Student: One glutamine stands out on a helix of the target, a polar side chain flanked by a phenylalanine and an alanine. The target is a CRISPR-associated protein from Haloferax, or perhaps one domain of it, and the binder is a 70-residue minibinder.

Target: MTKVWITTMSTHIEAVINPLLAASEDEFVPDVIHLLSNPGIESKVPLVQEMMTAVTDAYGSGPAEVKVTTLDTETDFAGVISHIRDPIAAAHPSDVVAVDVTPGRKFMSAISFQAGIQFAADHVYYLYLDSDRHFGDLLPDIPTTAAQLIDFTEEL

Starting binder: MTPEEAVKVFDELFGDGIDLSLLDGMTLQEMNDFVAERIKARYYALLRDDEGLSDEEATKKVKELDELFQ

Co-folded model of the target and the binder:
Amino acid sequence: MTKVWITTMSTHIEAVINPLLAASEDEFVPDVIHLLSNPGIESKVPLVQEMMTAVTDAYGSGPAEVKVTTLDTETDFAGVISHIRDPIAAAHPSDVVAVDVTPGRKFMSAISFQAGIQFAADHVYYLYLDSDRHFGDLLPDIPTTAAQLIDFTEEL
Amino acid sequence: MTPEEAVKVFDELFGDGIDLSLLDGMTLQEMNDFVAERIKARYYALLRDDEGLSDEEATKKVKELDELFQ
Repeated sequence: MTKVWITTMSTHIEAVINPLLAASEDEFVPDVIHLLSNPGIESKVPLVQEMMTAVTDAYGSGPAEVKVTTLDTETDFAGVISHIRDPIAAAHPSDVVAVDVTPGRKFMSAISFQAGIQFAADHVYYLYLDSDRHFGDLLPDIPTTAAQLIDFTEEL
Repeated sequence: MTPEEAVKVFDELFGDGIDLSLLDGMTLQEMNDFVAERIKARYYALLRDDEGLSDEEATKKVKELDELFQ
């Protein structure tokens, strides 16, 4: 069983890391991470990769393998769809695939949500913060009651 | 999740002043269908306005995008 995490880069790296932290605290610790990057923010990718491997190593049995795909342009909607779809389609039936829609621009989040649902990801996660005052903070510095990892695939 | 939290989450993901009373009572699939139509509309607008494509060219590309979800 392989746990797969699909997410996107953001200029706000805490938005990329915090959902992973929250999921890891809830015992979903990815083995493989697919990270989508684009021109203009690629310089932050090495730091985000280092943070992702540190988080997964701390909570799991070893650091996750981080696979980076870089779009040619930010508006490559087809590229965003393929980034979500391809790991889901390639997964073994025993694998567990999560899509994180928290980071990125709103259109990336929208595509990630729609593709995650359409291609039947096992989880579609969004880290909800109850106030803007926590923007910029890593999850350990956010009060437990102010952050909620929402899974859209779970019915209310 | 309270109604206020649901409104905030959906606005954070998809906002542009959507009348959120239209979303009340939607299933996850209905929300997904709604989001899919907004993605296609935004892509069409980007192709026409920013890339200068004709209606025919933009419509073809939107159709190609939509086929990726099949």

Tutor: That is the target's Gln114, which faces the binder's second and third helices. Every structure and outcome here is computed by prediction, not measured.

Student: What does A36E+F69S do?

Tutor: Predicted affinity falls, and the mutant has no reliable pose. Binder Ala36 lies against target Gln114, while Phe69 covers target Ile81, Gln114, Ala115, Gln118 and Phe119. Glutamate may crowd the first spot, and serine may leave the second bare, but their effects can't be separated.

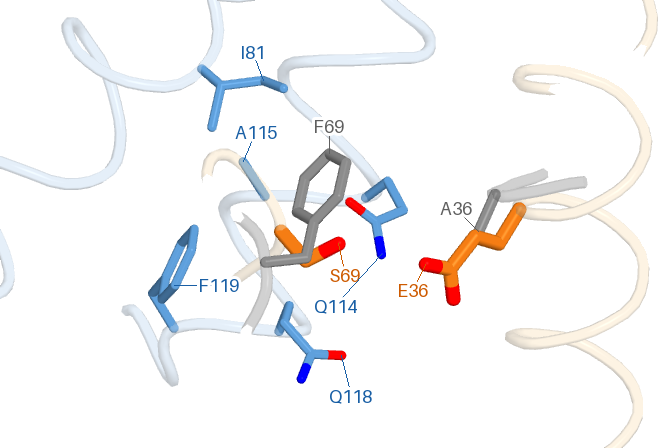
A36E+F69S laid onto the starting pose near target Ile81, Gln114 and Phe119, with old side chains gray, new ones orange and target residues blue. Dashes in these pictures mark polar contacts in a single prediction; the discussion ignores those that don't recur across predictions.

Student: And E5A, in the first helix?

Tutor: Predicted affinity holds about level. Glu5 has no stable partner, and alanine only grazes target Tyr128, so little seems at stake.

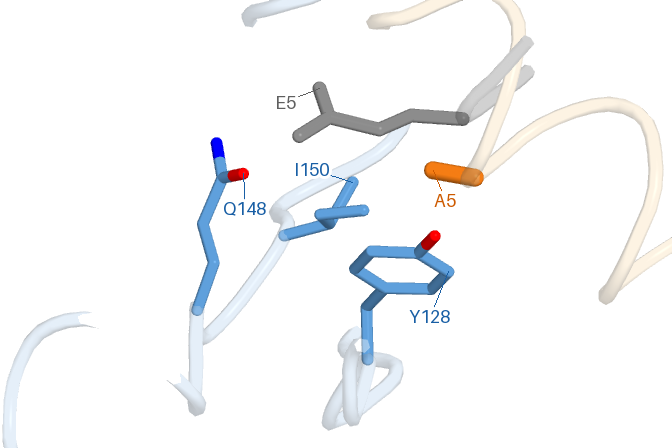
E5A beside target Tyr128, Gln148 and Ile150.

Student: What about E5R?

Tutor: Again, predicted affinity hardly moves. Arginine reaches target Tyr128 and Ile150 and hydrogen-bonds to Gln148, yet the extra contacts bring no clear benefit.

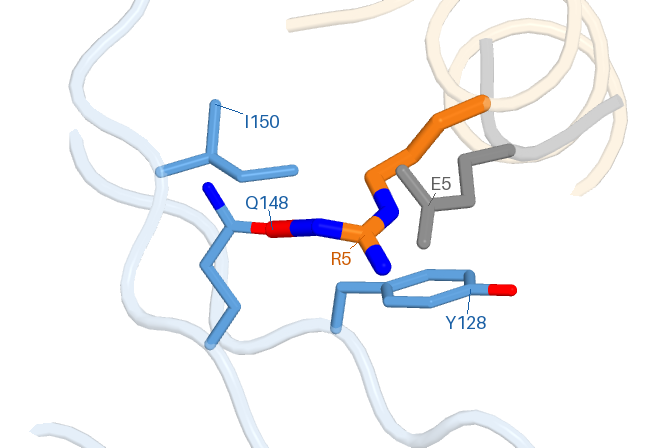
E5R with target Tyr128, Gln148 and Ile150.

Student: How does E51H fare?

Tutor: Predicted affinity falls, and the binder can't be placed with confidence. Glu51 only brushes target Thr75, so its contacts don't explain the loss.

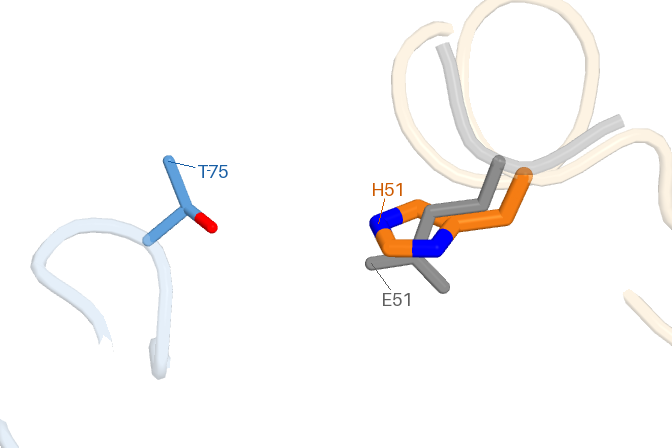
E51H near target Thr75.

Student: What happens with N32K+V35K?

Tutor: Predicted affinity falls, with no dependable pose. Asn32 rests on target Gln114 and Ile117, and Val35 on Ala110 and Phe113. Long, charged lysines probably suit this largely nonpolar surface poorly, though either could be responsible.

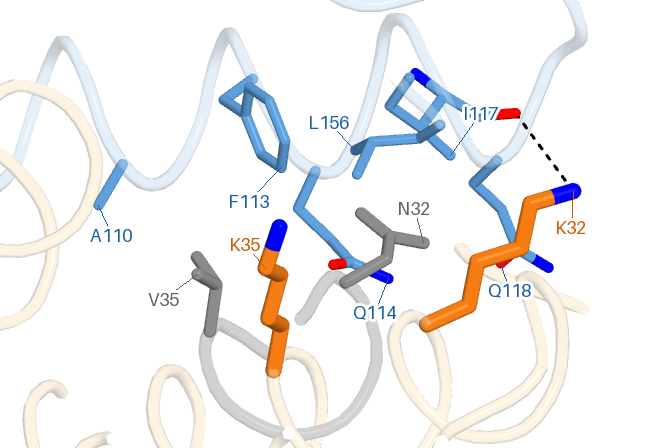
N32K+V35K facing target Ala110, Phe113, Gln114 and Ile117.

Student: And R42H?

Tutor: Predicted affinity is essentially unchanged. Histidine removes a positive charge near target Arg105 and meets Phe77 and Phe107, but binder Ile39 loses Phe77, so the changes may cancel. The starting design remains the running best.

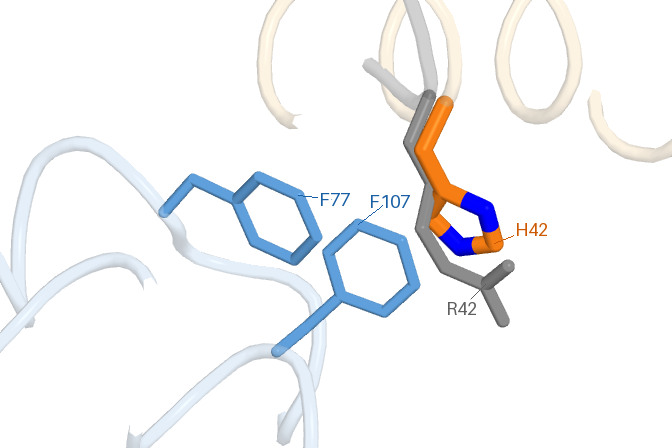
R42H beside target Phe77 and Phe107.

Student: What comes of N32S+F69L?

Tutor: Predicted affinity rises sharply, making this the running best. Ser32 keeps target Ile117. Leu69 keeps Ile81 and Gln114, and its backbone hydrogen bond goes to Gln114 instead of Gln118. Elsewhere, binder Phe10 gains target Phe113, and Gln29 bonds to Gln118. Smaller side chains may let the helices settle better, but this mutant alone can't apportion the credit.

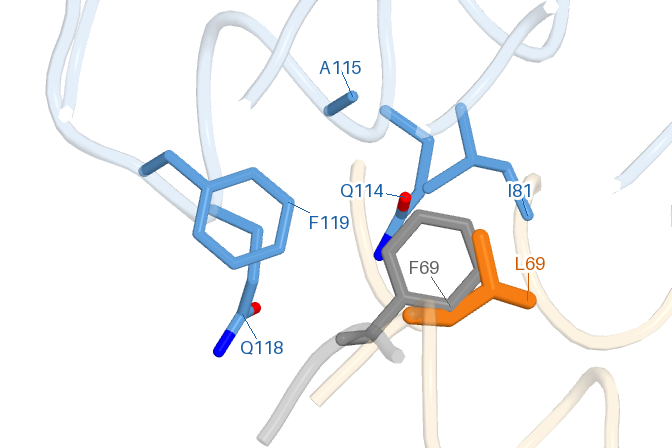
The F69L edit of this pair, with target Ile81, Gln114, Gln118 and Phe119.

Student: What does E12I do on that background?

Tutor: Predicted affinity rises, and the edit is kept. Glu12 hydrogen-bonds to target Tyr126 and touches Tyr128, whereas isoleucine lies against both. Nonpolar contact with these rings seems to be worth more than the lost bond.

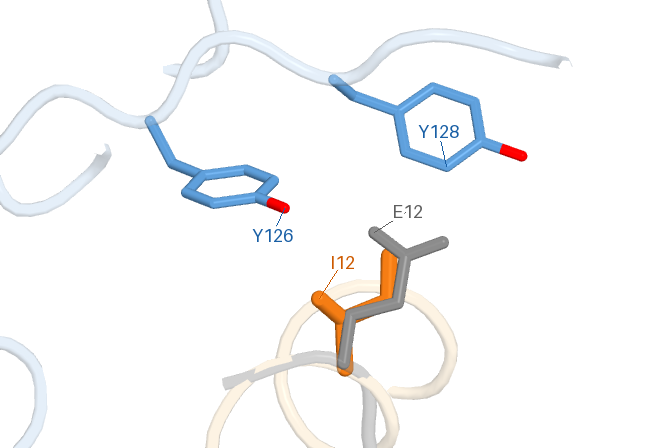
E12I against target Tyr126 and Tyr128.

Student: Then S32L+R42T?

Tutor: Predicted affinity falls steeply. In the running best, Ser32 hydrogen-bonds to the backbone of target Gln114. Leucine touches Gln114 and Ile117 but has no hydroxyl to make that bond. Meanwhile, threonine gives up Arg42's contact with target Phe77 and only skims Phe107. Either loss could matter.

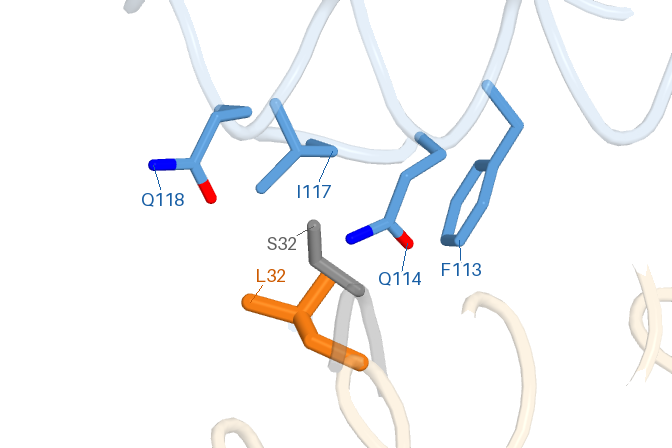
The S32L edit of this pair, with target Phe113, Gln114, Ile117 and Gln118.

Student: How about Q70F, at the binder's end?

Tutor: It makes predicted affinity fall. Gln70 lightly touches target Gln118 and Phe119, and phenylalanine just grazes Gln118. The ring apparently finds nowhere to bury itself.

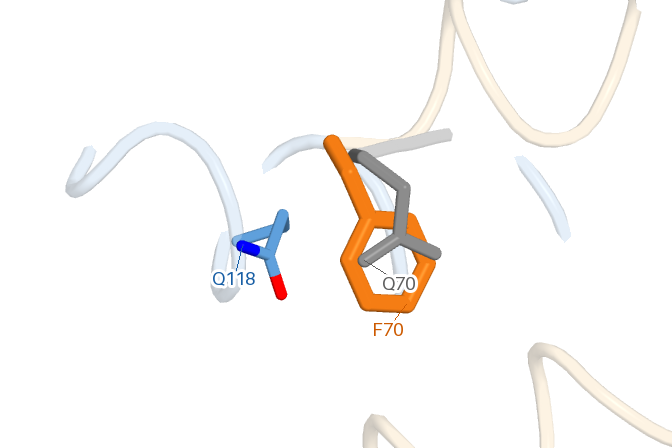
Q70F near target Gln118.

Student: And L46F?

Tutor: Predicted affinity falls. Both side chains rest on target Thr75, so the added bulk wins no new partner. Beyond that, the contacts offer no clear cause.

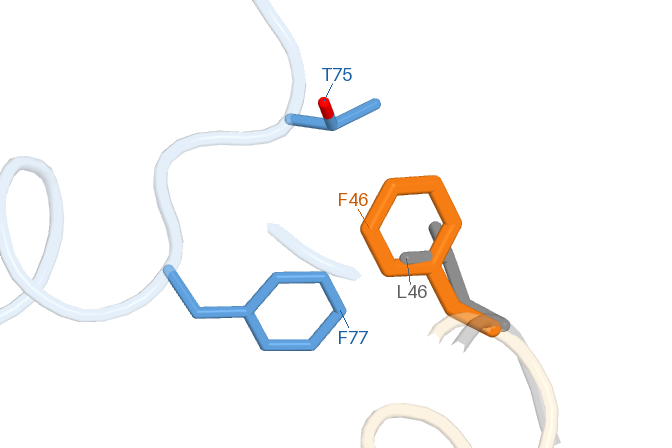
L46F beside target Thr75 and Phe77.

Student: What is the effect of R38L?

Tutor: A large rise in predicted affinity, so it joins the running best. Neither side chain has a lasting target contact. However, binder Phe10 gains target Lys106, Phe107 and Ala110, while Met1 leaves Ile150, Phe152 and Leu156. The effect is presumably indirect, perhaps through how the binder's helices fit together.

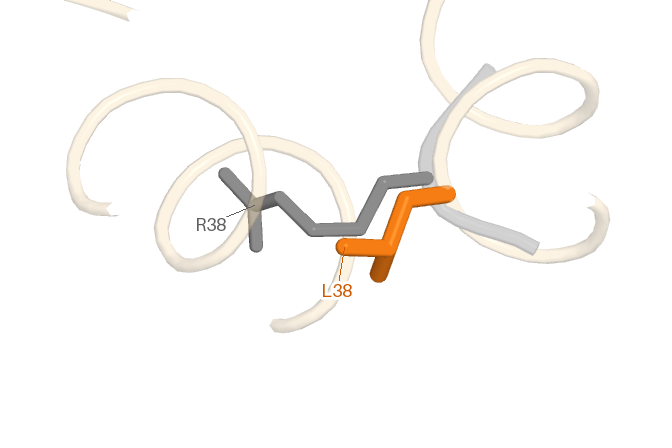
R38L, with no target residue close enough to be drawn.

Student: What if S32N restores the asparagine?

Tutor: Predicted affinity falls a long way. Ser32 now hydrogen-bonds to target Gln114 and Gln118. Asparagine bonds to Gln114's backbone but not to Gln118, the pose shifts, and binder Phe10 loses its new partners. This isolates position 32 and suggests that it needs a small polar side chain.

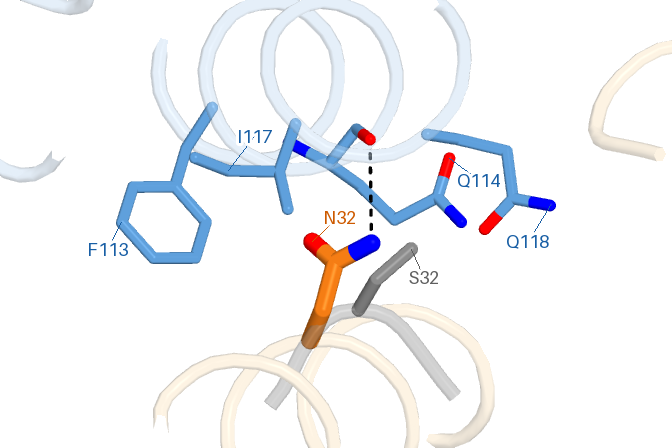
S32N among target Phe113, Gln114, Ile117 and Gln118.

Student: How does L69W turn out?

Tutor: Predicted affinity falls. Leu69 sits on target Ile81, and tryptophan adds Phe119 and a hydrogen bond to Gln114. But binder Ser32 loses its bond to Gln118, so the large ring may disturb the neighboring fit.

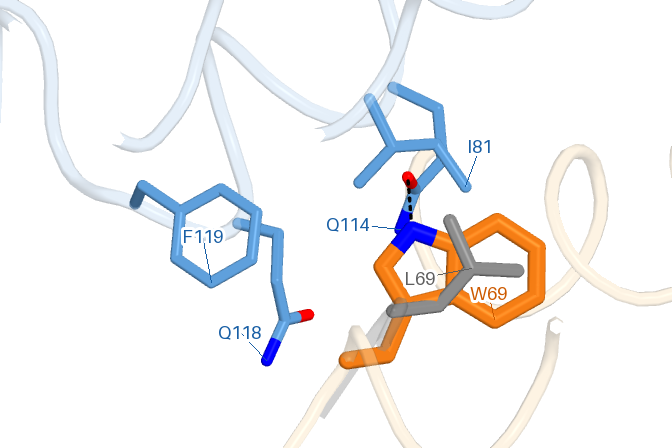
L69W with target Ile81, Gln114, Gln118 and Phe119.

Student: And V35N?

Tutor: There is a large fall in predicted affinity. Val35 lies against target Phe113 and Gln114. Asparagine trades these for Ala110, bonding to its backbone, and binder Phe10 loses target Lys106 and Phe107. One hydrogen bond seems a poor substitute for nonpolar packing here.

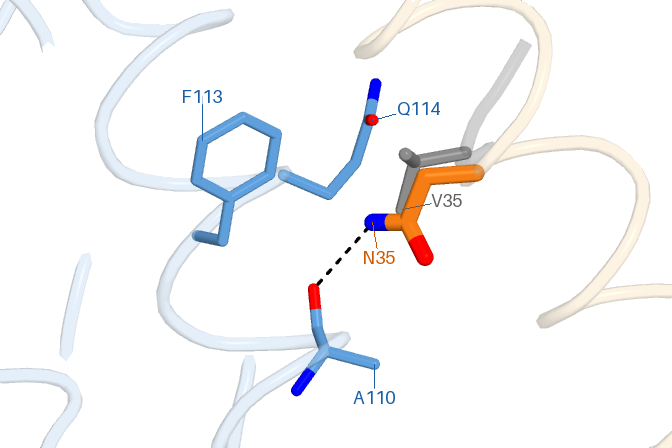
V35N by target Ala110, Phe113 and Gln114.

Student: What about L69Q?

Tutor: Predicted affinity falls. Leucine's hold on target Ile81 gives way to glancing contacts with Ile81, Gln114, Gln118 and Phe119. Glutamine is similar in size, so its polarity is the likely problem.

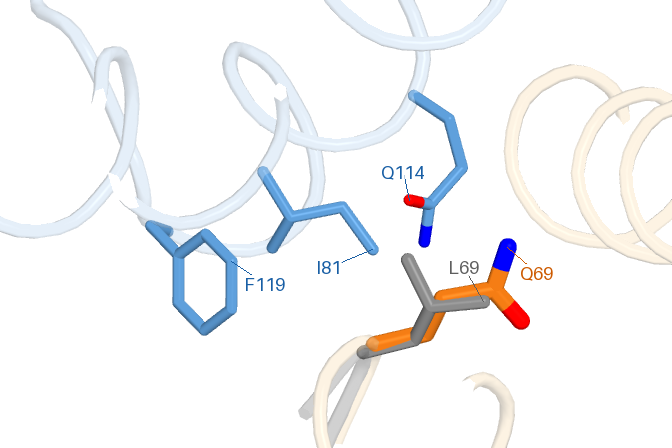
L69Q near target Ile81, Gln114 and Phe119.

Student: What does G15T do, in the loop after the first helix?

Tutor: Predicted affinity rises, and the edit is kept. Gly15 scarcely reaches target Lys106, whereas threonine lies against it, and binder Phe14 gains a backbone-to-backbone hydrogen bond with that lysine. A steadier loop may outweigh the costs: binder Arg42 comes near Lys106's like charge, and some contacts with target Thr75, Phe77 and Ala78 disappear.

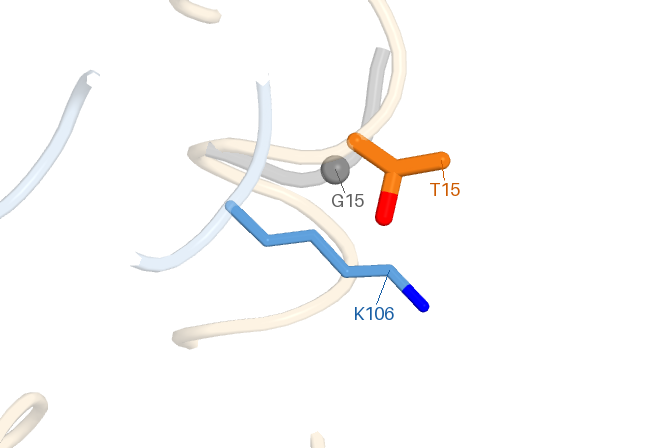
G15T against target Lys106.

Student: Which design is best overall?

Tutor: The one carrying E12I+G15T+N32S+R38L+F69L. Its predicted affinity is far above the start's, and its interface is confidently modelled.

Final binder: MTPEEAVKVFDILFTDGIDLSLLDGMTLQEMSDFVAELIKARYYALLRDDEGLSDEEATKKVKELDELLQ

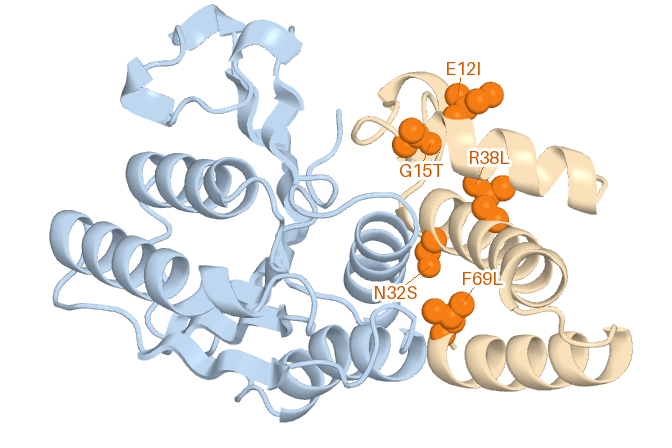
The whole final complex, with the target pale blue, the binder pale orange and side chains that differ from the start as orange spheres.

Student: So what does this target want from a binder?

Tutor: The predictions favor broad nonpolar coverage with a few well-placed hydrogen bonds. Binder Phe10, Phe14, Val35 and Ile39 gather around target Ala110, with Thr15 against Lys106. Binder Ile18, Leu20, Leu23, Leu28 and Met31 cover the patch formed by target Phe113, Tyr126, Tyr128 and Phe152. Binder Tyr43, Leu65, Leu68 and Leu69 cover target Phe77 and Ile81. Most of these positions go unvaried, so their case rests on modelled contacts.

The mutants point to small, polar serine at binder position 32, bonding to target Gln114 and Gln118, with nonpolar valine at 35 and medium-sized leucine at 69. They also favor isoleucine at 12 and leucine at 38, although neither has a steady target contact in the final model. They argue against larger side chains at 32, polar ones at 35 or 69, histidine at 51, and big rings at 46, 69 or 70, even where a substitution adds a contact or a hydrogen bond.